# Nanobody substitutions against a winged helix-turn-helix protein

The target is a winged helix-turn-helix domain-containing protein from unclassified Elusimicrobiota.

Target sequence: METTIGLYAGKIWEYLTRHPKVDVMKLKFELNITSSVLFMAVGWLAREDKISLTQDKNTLFIGLKK

Starting nanobody, numbered sequentially along the chain: QVQLQESGGGLVQAGGSLRLSCTTSGFTDSVIAISWFRQAPGEEREFVGAIIAVVDYADYADSVKGRFTISRDNAKNTFYLQMNSLKTEDTAVYYCAKLGPDPDSGGGLPKIYWGQGTQVTVSS

The predicted pose of the binder on its target:
């Protein structure tokens, strides 16, 4: 599981270089990943201070930090 | 040392409710995401739900949506899994988990930290 999460953390990061701000559910759909993988990978990227997280009502947006 | 510890499991009748707790300690970063899993005898560990705590955003497995809710306390050291309308199929050992740095890698690689688990038994 750790290897898969690291792989998808990399894929999420690369996706965000092309799509600077994205709805988390759209990201999940576009990368075809499970919620478990998505949430752990997002948590890892946030811990490394690589992404910003912004919630607007019921929508979570993910973007790159500069 | 990094620790997660579940509590609150027990025996409950079908249709009942139960709240599990996951207490976190020893992490040097802010706890940003917590996941809940469960494992029934002879089954593989199954995703239940997860929360990104800093923005209070959660998602759940289809089998528990509308019945289970993840939240955290004001101290931000404890996460809860509120389980309502319990079914016999919900019987399992429940685990909380967090991703953190692997000390064997010098912290550059991720490692999943698991709690010890808490048994939930739903009787008919």
């Amino acid at each position: 599981m750790e290897t898969t999460i690291g792989l998808y953390a990399g894929k999420i990061w690369e996706y965000l270089t092309r799509h600077p701000k994205v709805d988390v559910m759209k990201l999940k759909f576009e990368l075809n990943i499970t919620s478990s993988v998505l949430f752990m990978a997002v948590g890892w990227l946030a811990r490394e201070d690589k992404i910003s997280l912004t919630q607007d009502k019921n929508t979570l947006f993910i973007g790159l930090k500069k | 040392q990094v620790q997660l510890q579940e509590s609150g499991g027990g025996l409950v009748q079908a249709g009942g409710s139960l709240r599990l707790s996951c207490t976190t300690s020893g992490f040097t970063d802010s706890v940003i995401a917590i996941s809940w899993f469960r494992q029934a005898p002879g089954e593989e560990r199954e995703f239940v739900g997860a929360i990104i705590a800093v923005v209070d955003y959660a998602d759940y497995a289809d089998s528990v949506k509308g019945r289970f809710t993840i939240s955290r306390d004001n101290a931000k050291n404890t996460f809860y899994l509120q389980m309502n309308s319990l079914k016999t199929e919900d019987t399992a050992v429940y685990y909380c988990a967090k991703l953190g740095p692997d000390p064997d890698s010098g912290g550059g690689l991720p490692k999943i930290y698991w709690g010890q688990g808490t048994q939930v038994t739903v009787s008919s």

All structures and binding outcomes described here are computed predictions, not measurements.

1. The first candidate combines L99N and L109Y in CDR3. Binder Leu99 rests against target Ile5, Met40 and Trp44, while binder Leu109 only grazes that tryptophan. Predicted affinity reads about level, and the starting design remains the baseline. Asn99 trades the leucine's packing for a hydrogen bond to the target's Met40 backbone, Tyr109 stays peripheral, and binder Pro110 gains contact with target Ile5 and Gly6. These gains and losses may cancel.

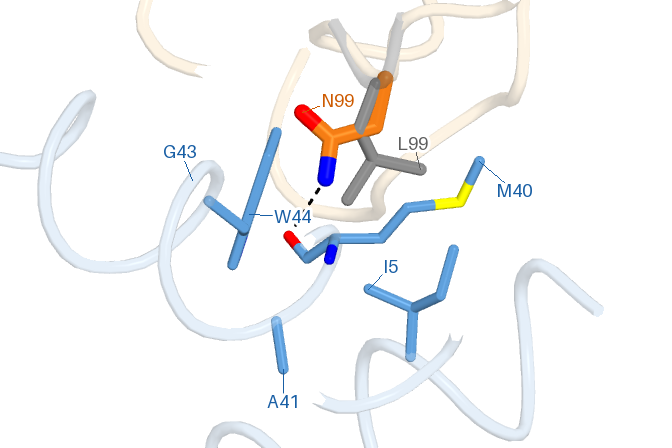
L99N is shown with the old side chain gray, the new one orange, and target residues, including Ile5, Met40 and Trp44, blue. These views use one predicted model apiece and draw its polar contacts as dashes; the description keeps to bonds found in a majority of the models.

2. V55L lengthens a CDR2 valine that touches target Leu53 and Leu60, both in strands. The binder with V55L is predicted to underperform the baseline. It cannot be placed reliably on the target, so its contacts are unknown, but the site may prefer valine's compact shape.

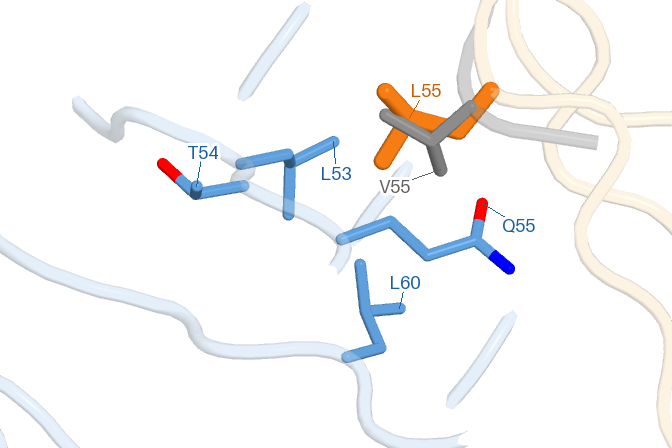
V55L is shown beside target Leu53, Gln55 and Leu60.

3. L109T puts a small polar residue in CDR3, where leucine brushes target Trp44. The variant is modelled as neither appreciably stronger nor weaker, and the baseline stands. Threonine makes equally little contact, suggesting that this position contributes little to recognition.

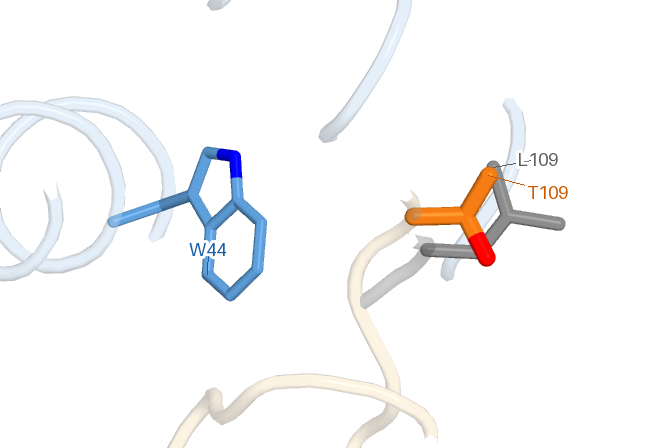
L109T is shown near target Trp44.

4. L99Y introduces an aromatic ring where the binder's leucine meets target Ile5, Met40 and Trp44. With this substitution, engagement is expected to be enhanced, and the candidate becomes the baseline. Tyr99 keeps those partners, adds packing against target Glu2, and hydrogen-bonds to the backbone of target Glu2 and Gly6. Its ring probably fills the space between the helices more fully, with a polar tip suited to the backbone beyond.

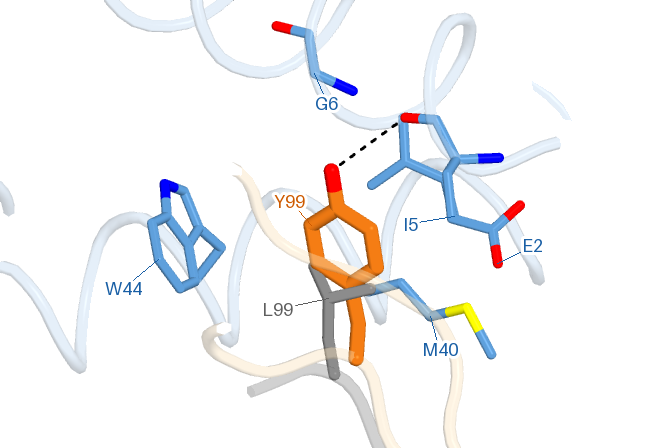
L99Y is shown among target Glu2, Ile5, Gly6, Met40 and Trp44.

5. I32M and A33L alter neighbours in CDR1. Binder Ile32 lies against target Ala46 and Arg47, and binder Ala33 just reaches target Phe39 and Gly43. Their predicted effect is to weaken binding greatly, and neither is kept. No dependable bound arrangement emerges. Longer side chains may crowd the target helix, although either substitution could be responsible.

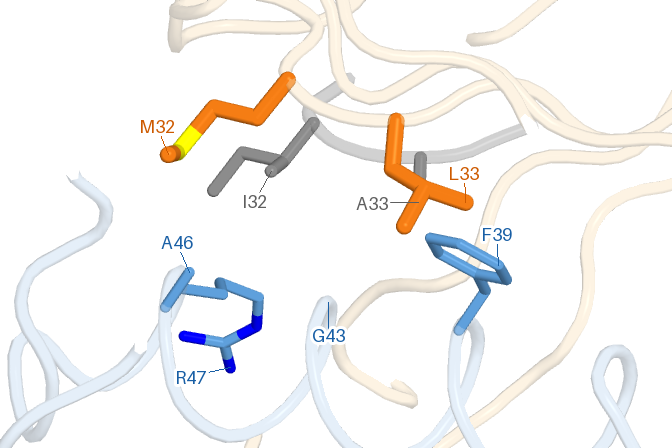
I32M and A33L are shown with target Phe39, Gly43, Ala46 and Arg47.

6. I32N and I112F replace two binder isoleucines. The first contacts target Ala46 and Arg47; the second, in CDR3, nestles among target Met1, Glu2, Ile5 and Met40, with a backbone hydrogen bond to that glutamate. Predicted affinity is sharply down, so the baseline holds. The complex is too uncertain to assign contacts. Lost nonpolar packing at 32 and added bulk at 112 are both plausible causes.

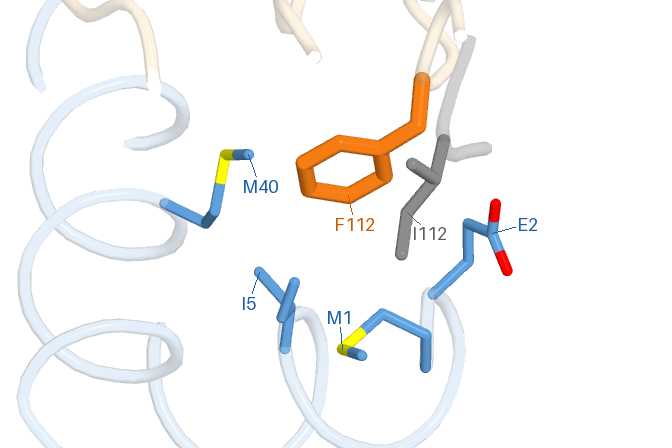
I112F is shown among target Met1, Glu2, Ile5 and Met40.

7. D56G removes a CDR2 aspartate side chain that has only glancing contact with target Gln55. The binder with D56G is predicted to outbind the baseline, and replaces it. Gly56 is just as marginal to the interface, so contacts do not explain the gain. Glycine may let the loop turn more easily, or shedding the charge may help.

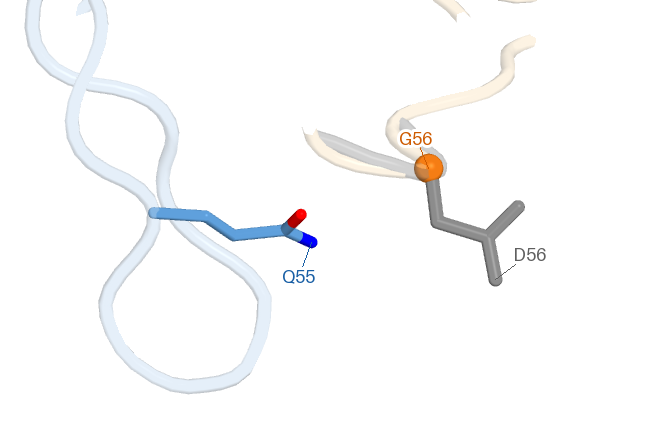
D56G is shown near target Gln55.

8. I52R changes a CDR2 residue seated on target Phe39 and Val42, while G100I changes a CDR3 glycine that skims target Trp44. This variant is computed to be much the weaker binder and is set aside. Its position on the target is unresolved. A charge in a nonpolar patch could be costly, as could a branched side chain where the loop had none.

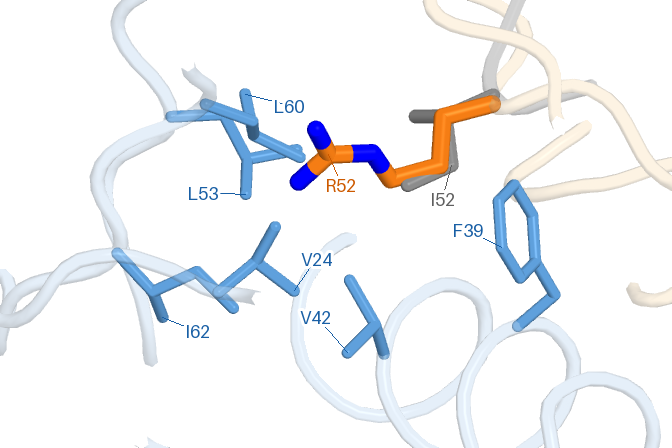
I52R, with the variant laid onto the earlier design's pose, is shown near target Val24, Phe39, Val42 and Leu60.

9. P110L replaces a CDR3 proline lying against target Trp44. If the binder takes on this substitution, its engagement is expected to be severely impaired, so proline stays. No trustworthy pose is available. Proline both stiffens a loop and sits well on aromatic rings, and leucine probably reproduces those roles poorly.

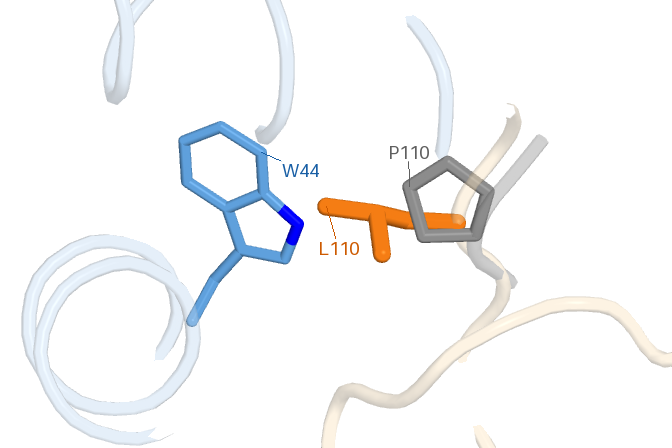
P110L is shown beside target Trp44.

10. I32Y is paired with Y99L. In the baseline, binder Ile32 touches target Gly43 and Arg47, while binder Tyr99 makes the contacts described for candidate 4. The modelled effect is weaker binding, and neither substitution is retained. Tyr32 adds contact with target Ala46, but Leu99 loses the backbone hydrogen bonds and the packing on target Glu2. That loss could suffice to explain the result, leaving the effect of I32Y unknown.

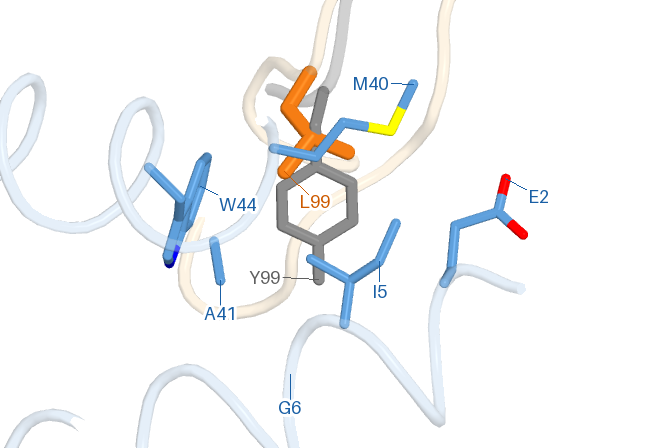
Y99L is shown among target Glu2, Ile5, Gly6, Met40 and Trp44.

11. D59H in CDR2 comes with P101R in CDR3. The aspartate hydrogen-bonds to target Ser35 and touches target Phe39; the proline leans on target Trp44 and Arg47. Predicted affinity is up, and both substitutions join the baseline. His59 keeps the aspartate's contacts and also reaches target Met25. Arg101 exchanges the proline's packing for a salt bridge to target Glu48, while binder Tyr99 loses its hydrogen bond to the target's Glu2 backbone. Broader packing, the new charge pair or both may account for the gain.

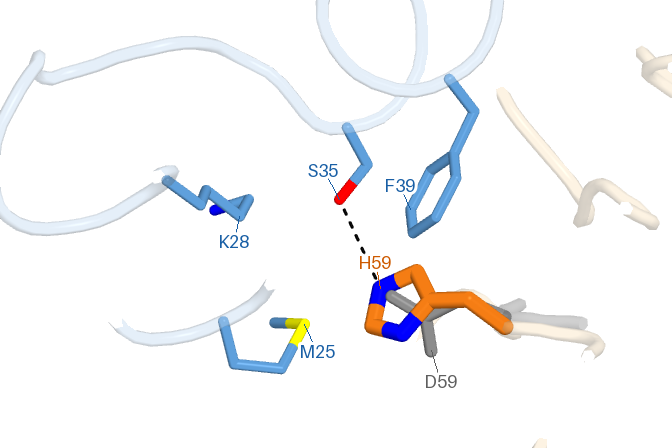
D59H is shown with target Met25, Lys28, Ser35 and Phe39.

12. A50M and Y57L change two CDR2 residues that share target Phe39, the tyrosine also covering target Val24, Gln55 and Leu60. The binder with this pair is predicted to fall far short of the baseline. Its contacts cannot be read with confidence. Methionine may crowd the phenylalanine, or leucine may fail to span the surface that tyrosine covers.

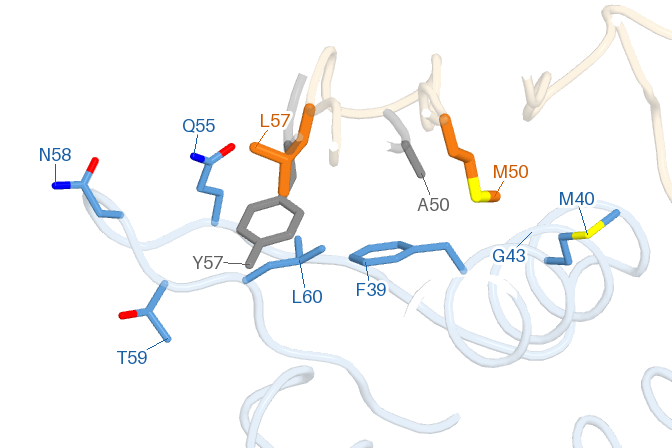
Y57L and A50M are shown near target Phe39, Gln55 and Leu60.

13. A97D and I112V both lie in CDR3. The alanine scarcely reaches target Met40, whereas the isoleucine fits against target Met1, Glu2, Ile5 and Met40. The variant is modelled as a far weaker binder and is dropped. Without a reliable complex, the cause is conjecture: aspartate may bury an unpaired charge, and valine may leave a gap.

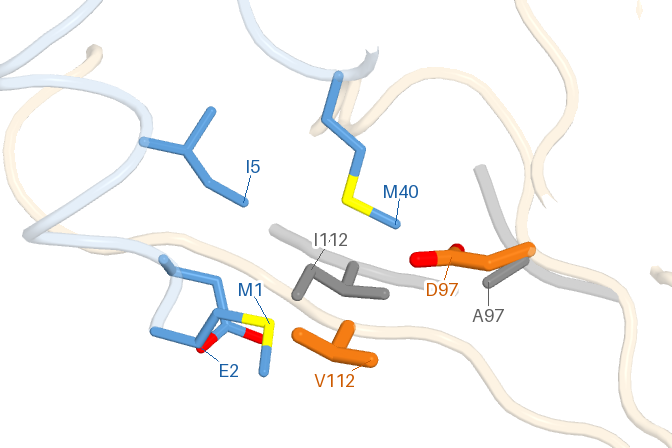
I112V and A97D, with the variant laid onto the earlier design's pose, are shown near target Met1, Glu2, Ile5 and Met40.

14. Y99W enlarges the binder ring held among target Glu2, Ile5, Met40 and Trp44. With tryptophan here, engagement is expected to be greatly impaired, and tyrosine is retained. The binder finds no convincing placement. Since asparagine, leucine and tyrosine can all be accommodated, the fused ring is probably too wide.

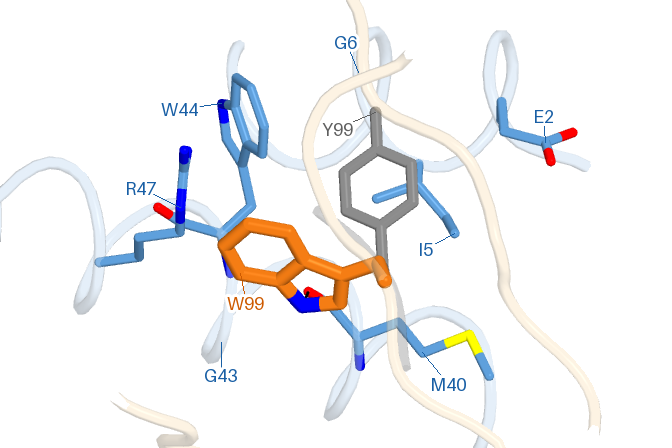
Y99W is shown among target Glu2, Ile5, Met40 and Trp44.

15. I112F, now alone, replaces the binder isoleucine surrounded by target Met1, Glu2, Ile5 and Met40. Its computed effect is to weaken binding greatly, leaving the baseline unchanged. Yet Phe112 keeps the same partners and backbone hydrogen bond, and binder Tyr99 regains its bond to the target's Glu2 backbone. The contacts do not explain the loss, though a rigid ring may fit awkwardly here.

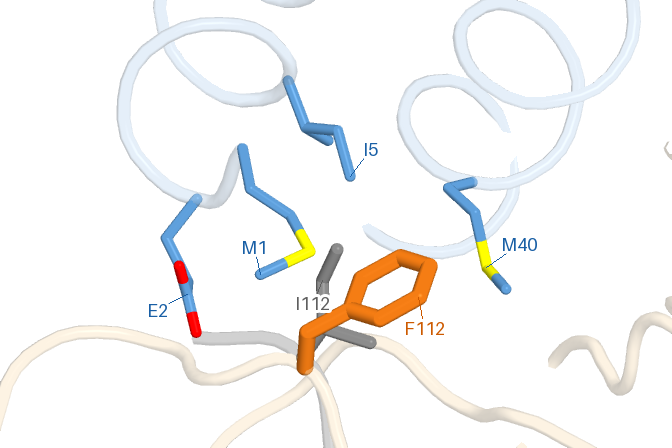
I112F is shown beside target Met1, Glu2, Ile5 and Met40.

16. Y99L alone returns leucine to the site where the binder's tyrosine meets target Glu2, Ile5, Met40 and Trp44. Predicted affinity is down, so tyrosine stays. Leu99 keeps the nonpolar partners, but neither it nor binder Lys111 retains packing against target Glu2. Because the baseline tyrosine shows no hydrogen bonds at this stage, its advantage probably owes something to shape and reach.

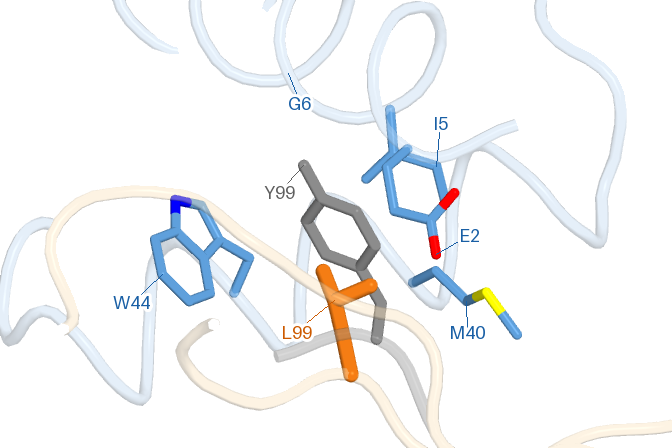
Y99L is shown with target Glu2, Ile5, Gly6, Met40 and Trp44.

The best design of the series is candidate 11, which carries D56G, D59H, L99Y and P101R and is predicted to bind far better than the start, with a confidently modelled interface.

Final sequence: QVQLQESGGGLVQAGGSLRLSCTTSGFTDSVIAISWFRQAPGEEREFVGAIIAVVGYAHYADSVKGRFTISRDNAKNTFYLQMNSLKTEDTAVYYCAKYGRDPDSGGGLPKIYWGQGTQVTVSS

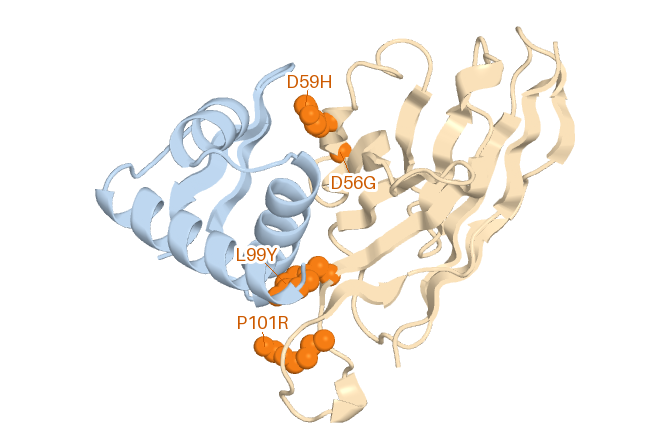
The whole final complex is shown with the target pale blue, the binder pale orange, and side chains that differ from the start as orange spheres.

The predictions favor a binder that fits two largely nonpolar patches closely. Around target Ile5, Met40 and Trp44, CDR3 does best with tyrosine at 99, proline at 110 and isoleucine at 112. Around target Phe39 and the nearby strands, the favored CDR2 has a small Ala50, aliphatic Ile52 and Val55, and aromatic Tyr57, with glycine at 56. Binder Ile32 and framework Phe37 and Phe47 add packing along the target's helical surface.

Polar contacts complete the interface: binder Asp29 pairs with target Arg47, binder His59 with target Ser35, and binder Arg101 with target Glu48, though the two substitutions are supported only jointly. Binder position 109 appears tolerant. The predictions disfavor leucine at 55 or 110, tryptophan at 99 and phenylalanine at 112. Less certainly, because the evidence comes from paired substitutions, they also disfavor charge at 52 or 97 and extra bulk at 33 or 50.